# Mutating a nanobody against a ClpX zinc finger

The target was the ClpX C4-type zinc finger from Planctomycetota.

Target sequence: MQREENGYIVISCDFCGTDWDEVIPMIEGHHGSIICLSCLQTALDAAAPAEEEFDCAMCLQNKPVGTKHWQHSNPTSSEGLNENAHICWDDIRQAAKAFHKDKDIDFKWDPAKYPPIKS

Starting nanobody, numbered sequentially along the chain: QVQLQESGGGLVQAGGSLRLSCAASRSLGNNFKRNWYRQPPGMQRELVATIDGDGSTNYADSVKGRFTISRDRARNTVYLQMNSLKPEDTGVYYCNARLSAPSLLFSLDYWGQGTQVTVSS

Computed backbone of the complex, before any changes:
Amino acid sequence: MQREENGYIVISCDFCGTDWDEVIPMIEGHHGSIICLSCLQTALDAAAPAEEEFDCAMCLQNKPVGTKHWQHSNPTSSEGLNENAHICWDDIRQAAKAFHKDKDIDFKWDPAKYPPIKS
Amino acid sequence: QVQLQESGGGLVQAGGSLRLSCAASRSLGNNFKRNWYRQPPGMQRELVATIDGDGSTNYADSVKGRFTISRDRARNTVYLQMNSLKPEDTGVYYCNARLSAPSLLFSLDYWGQGTQVTVSS
Repeated sequence: MQREENGYIVISCDFCGTDWDEVIPMIEGHHGSIICLSCLQTALDAAAPAEEEFDCAMCLQNKPVGTKHWQHSNPTSSEGLNENAHICWDDIRQAAKAFHKDKDIDFKWDPAKYPPIKS
Repeated sequence: QVQLQESGGGLVQAGGSLRLSCAASRSLGNNFKRNWYRQPPGMQRELVATIDGDGSTNYADSVKGRFTISRDRARNTVYLQMNSLKPEDTGVYYCNARLSAPSLLFSLDYWGQGTQVTVSS
């Protein structure tokens, strides 16, 4: 998510609402959706089957009931926050892979602890 | 949403000069680089010139010494002064503003619509 503030462009995480401070690692999905590394780490551990169908904020696909997903439970009140933002398990795993591969980002994960879900 | 608008393109004789302008609809922070690209007929878009937030500039080898990028912060405008133009400089010129950093696994890009430059022999 991006917004204008005092004539400057501000980038923020769509899930927690935190503004990018030039240091916090962030990755983009479709349509300019953004997840920060902190939210990604939480999503890896807290994702659960959805009780309803939902639209994933990162890939923009509609996902059926039971799809493993995550939402930020207590987002900050900063502007640009999408309070209904969901991220599906496939996109959580893809973001983790991307953060892990990036040489400038200090993030490691064990994919075997976070297996893909067979449809 | 930032909009970029190019102007100053046109037809010019070889050896001539043009100045392109790129106006931004709002101020951009110092972490944005401002760039000029060009797309020659039937070819891929290529980087021509860059100005960083601190004023540092960089140029493609094919234009060094002939082209100068500059910025007017008060007008949110970037310029490309093109001297000693050659037929191979013909193409559509695009301005771009790019935010990138080691912490971002993407770049935030704004593009203009392009302005045609044609250099006749």

Every structure here, and every verdict on binding, was computed rather than measured.

1. The S27N/S103G mutant was predicted to bind far less tightly than the template, the best design so far (here the starting nanobody). It had no reliable pose. Binder S27 in CDR1 had only grazed the target, but S103 in CDR3 had hydrogen-bonded to target W20 and the backbones of E22 and M26. Glycine lacks a hydroxyl and loosens a loop, which may have unsettled that network.

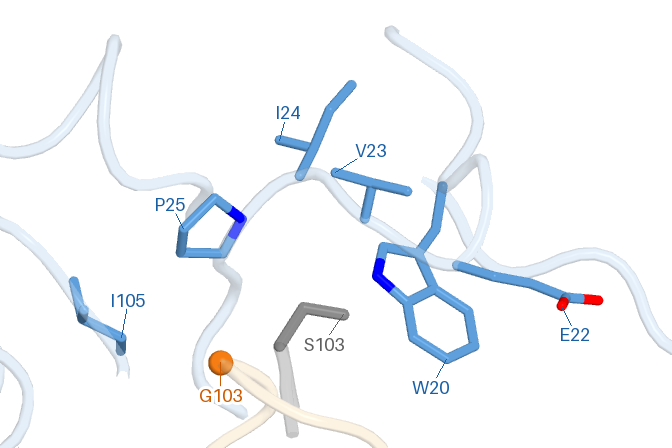
S103G near target W20, E22 and V23, with the old side chain gray, the new one orange and target residues blue. Here and below, any dashes link polar atoms that lie close in one sampled model; the description keeps to bonds found in a majority of the models.

2. Relative to the template, D52T/R98G made the nanobody a much poorer predicted binder, with no clear placement on the target. Neither D52 in CDR2 nor R98 in CDR3 had touched the target steadily, so the contacts don't explain this. An effect on the nanobody's own loop shapes is possible.

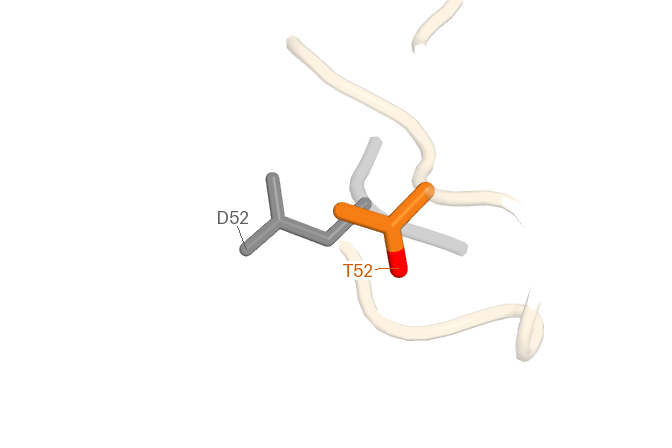
D52T, with no target residue close enough to be drawn.

3. For N31F/L108P, predicted affinity was far below the template's, and the pose was uncertain. Binder N31 in CDR1 had brushed target W20 and E22, while L108 in CDR3 had rested against target Q2. Proline restricts the backbone and could have bent CDR3, although the bulky phenylalanine may also have mattered.

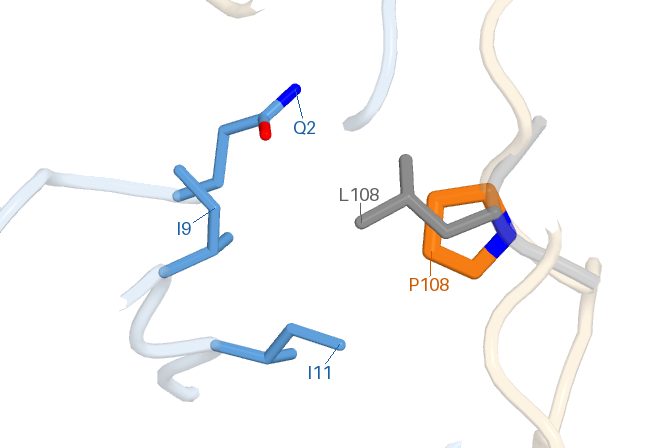
L108P laid onto the template's pose, near target Q2, I9 and I11.

4. P102I/L105Q amounted to a large downgrade in predicted binding and left no trustworthy pose. Binder P102 had leaned on target D104. Its CDR3 neighbor L105 had formed a backbone hydrogen bond with target M26 and nestled among I27, A98, F99, D102 and I105. That mostly hydrophobic patch probably suits a polar amide poorly, and losing proline may have relaxed the loop.

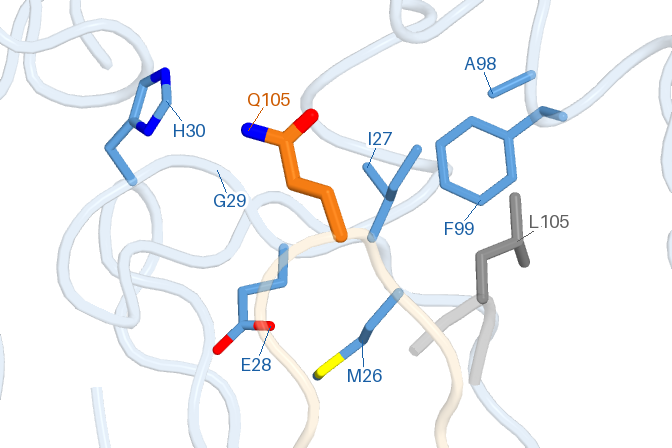
L105Q laid onto the template's pose, near target M26, I27, A98 and F99.

5. Carrying R26K/L99W, the nanobody formed a much weaker modelled interaction than the template, without a settled pose. Binder R26 in CDR1 had made a salt bridge with target E4, and L99 in CDR3 had touched target W20. Lysine keeps the charge but lacks arginine's broad hydrogen-bonding head, while tryptophan needs more room than leucine. Either could have hurt.

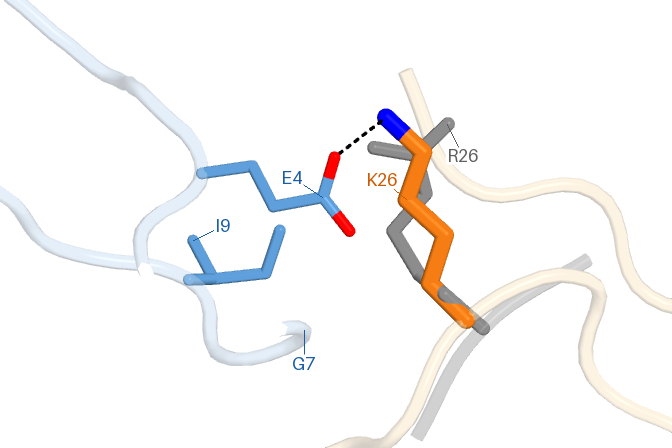
R26K near target E4, G7 and I9.

6. The S27D/F106I mutant was expected to bind far less tightly than the template and could not be placed reliably. Binder S27 had been peripheral, whereas F106 in CDR3 had lain against target M26, I27, E28 and I34. Isoleucine may not cover that surface as a flat ring does, and the new aspartate could be unwelcome on an acidic target.

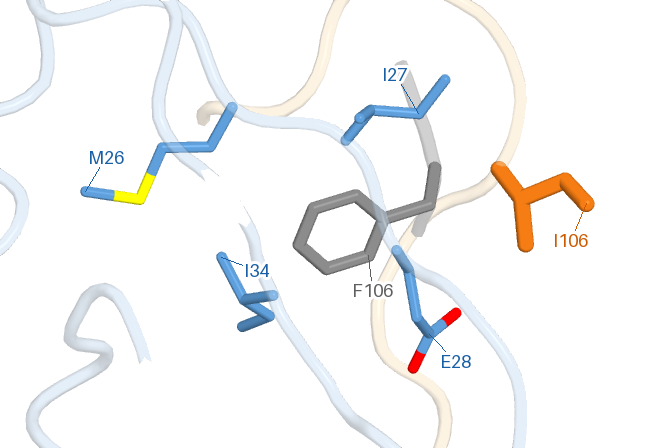
F106I laid onto the template's pose, near target M26, I27, E28 and I34.

7. Compared with the template, N31S/L105D gave a much poorer predicted binder whose pose was unresolved. Binder N31 had made little contact, so suspicion falls mainly on position 105. Burying aspartate against target I27 and F99 would strip water from a charge and put it near the like-charged target D102.

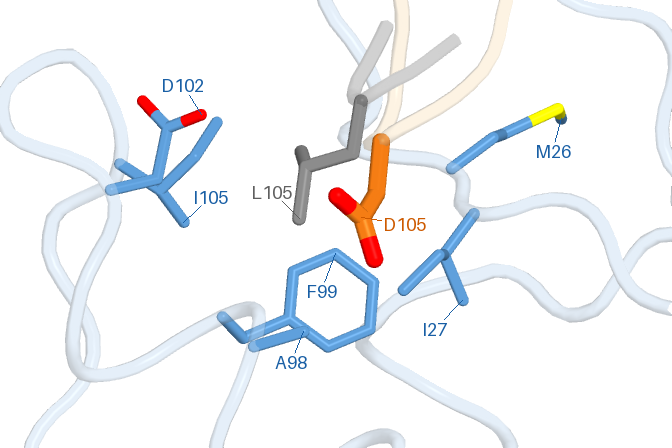
L105D laid onto the template's pose, near target I27, F99 and D102.

8. With P102W/S107H, computed affinity fell far below the template's, and no convincing complex emerged. In CDR3, P102 had contacted target D104 and S107 had skimmed target E28. Both replacements added bulk. As with P102I, removing proline's backbone constraint might have cost the loop its shape.

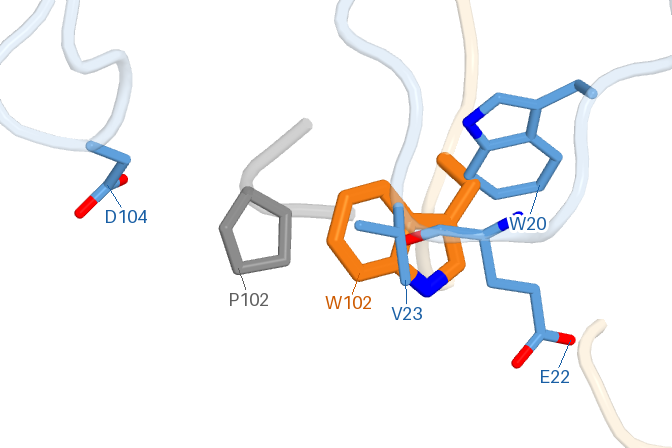
P102W laid onto the template's pose, near target W20, E22, V23 and D104.

9. L28I/G29P was a large upgrade in predicted binding and became the template. Both CDR1 positions had only grazed the target. Now binder I28 made no steady contact, but P29 sat against target Y8 and I9. Binder N30 and N31 also gained contact with Y8, and N30 formed a backbone hydrogen bond with target G7. In exchange, packing was lost between binder V2 and target I9, binder R26 and target E4, and binder L99 and target W20. Replacing flexible glycine with proline plausibly held CDR1 in a shape that fit this edge, though the mutations were not tested separately.

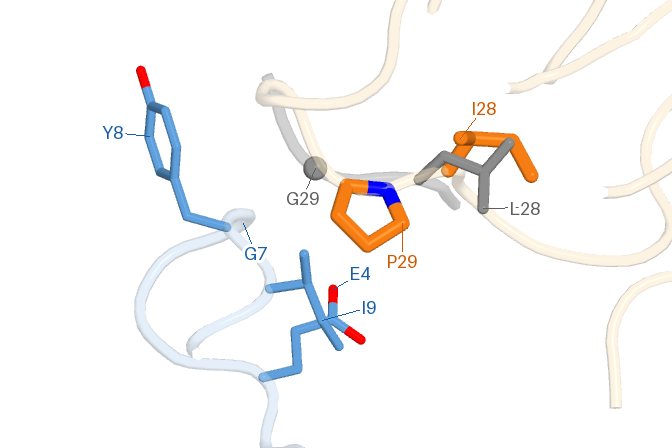
G29P and L28I near target E4, G7, Y8 and I9, with the old binder laid onto the new pose.

10. With S103R/L105R in place, the modelled interaction was much weaker than the new template's and had no dependable pose. Binder S103 had hydrogen-bonded around target W20 and E22, and L105 had filled the patch by target I27 and F99. Despite the acidic residues nearby, long, charged arginines probably fit badly where a small hydroxyl and a hydrophobic group had been.

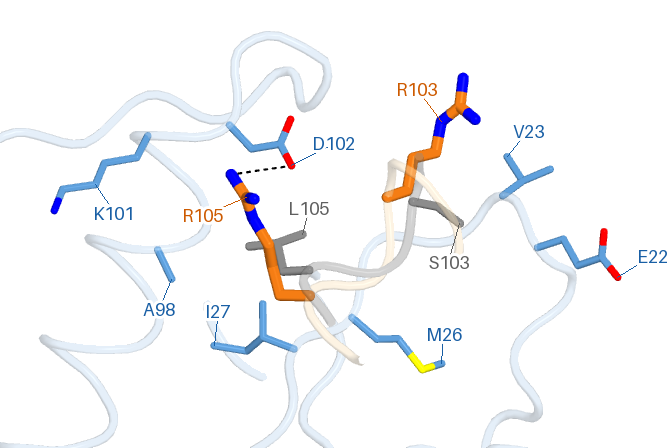
S103R and L105R near target E22, V23, M26, I27 and D102.

11. The P29L/N30S mutant was predicted to bind far less tightly than the template. Binder L29 kept proline's contact with target I9 but not Y8, while S30 still touched Y8 but lacked the backbone hydrogen bond to target G7. Binder N31 also lost its packing against target I9. A hydrogen bond gained between binder Y110 and target Q2 apparently did not compensate. Since a backbone bond disappeared, CDR1 had probably shifted.

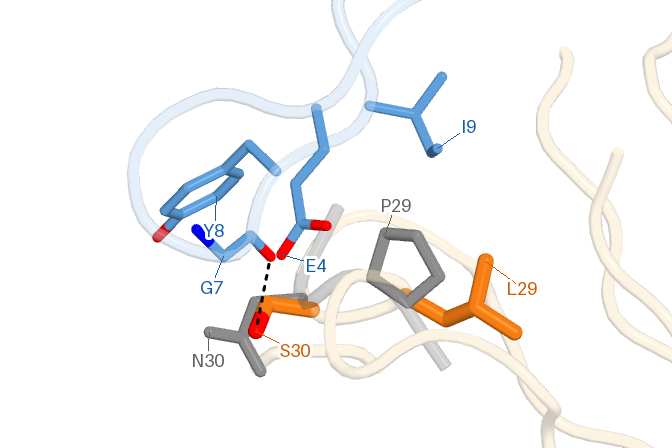
P29L and N30S near target E4, G7, Y8 and I9.

12. Against the template, P29A/L99T made a much poorer predicted binder, with its position on the target in doubt. Binder P29 had lain against target Y8 and I9, while L99 only brushed target I9 and I11. Alanine offers less surface and less rigidity than proline, which fits the idea that CDR1 needed the ring, though threonine's share is unknown.

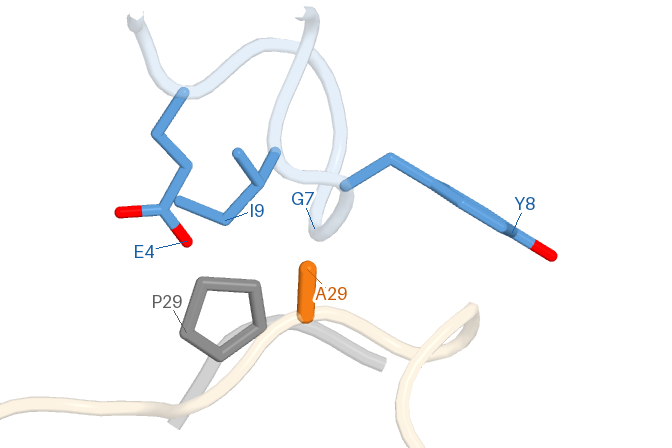
P29A near target E4, G7, Y8 and I9.

13. Predicted affinity for L99Y/L108S was far lower than the template's, and no firm pose was found. Binder L99 had made only light contact, but L108 had rested on target Q2 and I11. Serine would give up most of that nonpolar surface, while tyrosine may have been an awkward replacement for leucine near the base of CDR3.

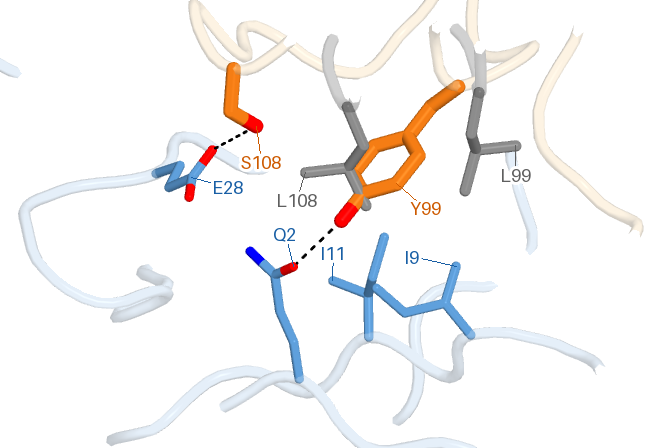
L99Y and L108S near target Q2, I9, I11 and E28.

14. F32M/L104W came out as a large downgrade in predicted binding, with no credible pose. Binder F32 in CDR1 had touched target I9, and L104 in CDR3 had lain against target W20. Methionine keeps position 32 hydrophobic, whereas a bulky tryptophan at 104 could have displaced the backbone hydrogen bonds that its neighbors made to target M26.

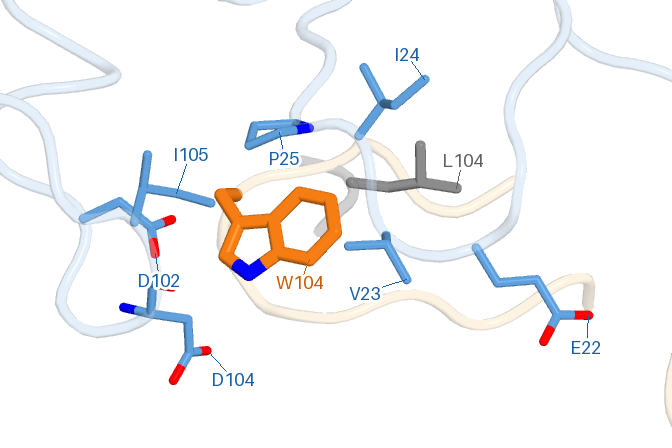
L104W laid onto the template's pose, near target E22, V23, I24 and P25.

15. Bearing R26N/N31M, the nanobody had a much weaker computed interaction than the template and no well-defined pose. Binder R26 had kept its salt bridge with target E4, and N31 had touched target Y8 and I9 while hydrogen-bonding to the I9 backbone. Neutral asparagine cannot form a salt bridge, and methionine lacks an amide, so both polar links were probably at risk.

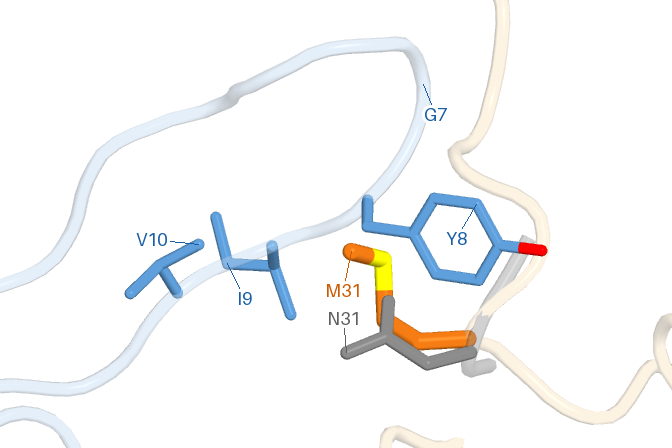
N31M laid onto the template's pose, near target G7, Y8, I9 and V10.

16. The P102F/S103K mutant was expected to bind far less tightly than the template, and its placement was unreliable. Binder P102 had met target D104, and S103 had tucked in beside target W20, E22 and V23. Every replacement tried at either position accompanied a large drop, suggesting that this turn depends on proline's constraint and serine's compact hydroxyl, though none was tested alone.

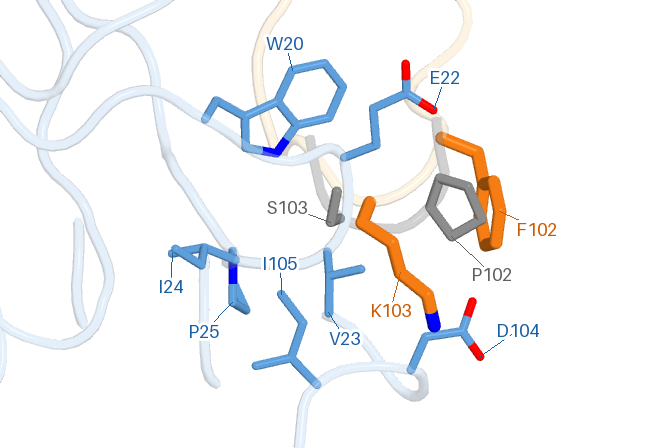
S103K and P102F near target W20, E22, V23 and D104.

17. Relative to the template, F32M/L105I made a better predicted binder and was carried forward. Binder M32 touched target I9, as phenylalanine had. The binder's new I105 kept the backbone hydrogen bond to target M26 and the packing against target I27, A98, F99 and I105, dropping the contact with D102. Binder P29 gained contact with target E4, and L99 with target I9 and W20. Unlike glutamine, aspartate or arginine, isoleucine preserved the hydrophobic match, although neither mutation can take sole credit. Methionine's presence here also makes L104W the likelier problem in mutant 14.

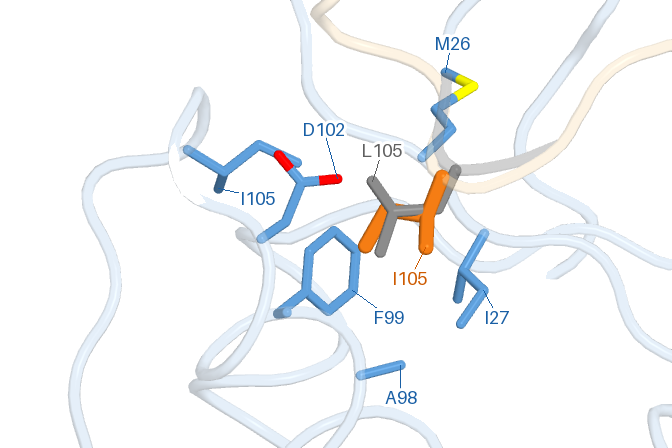
L105I near target M26, I27, A98, F99, D102 and I105.

The best design overall carried L28I/G29P/F32M/L105I. It was predicted to bind far better than the starting nanobody, with moderate confidence in the modelled interface.

Final sequence: QVQLQESGGGLVQAGGSLRLSCAASRSIPNNMKRNWYRQPPGMQRELVATIDGDGSTNYADSVKGRFTISRDRARNTVYLQMNSLKPEDTGVYYCNARLSAPSLIFSLDYWGQGTQVTVSS

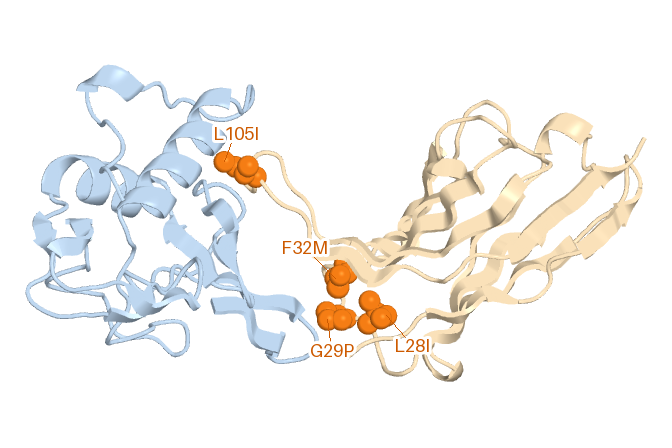
The whole final complex, with the target pale blue, the binder pale orange and side chains that differ from the start as orange spheres.

For this target, the predictions favor a grip with two loops. In CDR1, they favor proline at binder position 29 against target Y8 and I9, flanked by R26 for the salt bridge to target E4, and by N30 and N31 for hydrogen bonds to the target backbone. A hydrophobic residue at binder position 32 covers target I9.

In CDR3, they favor P102 and the small, polar S103 at the turn, leucines at 99 and 104 against target W20, and an aliphatic residue at 105 facing target I27, A98 and F99. Binder F106 supplies a ring beside target I27 and I34, and L108 a nonpolar contact with target Q2.

The predictions disfavor polar or charged residues at binder position 105, extra bulk at 102 through 104, and loss of either loop's proline. Since mutations always came in pairs, these preferences at single positions remain inferences.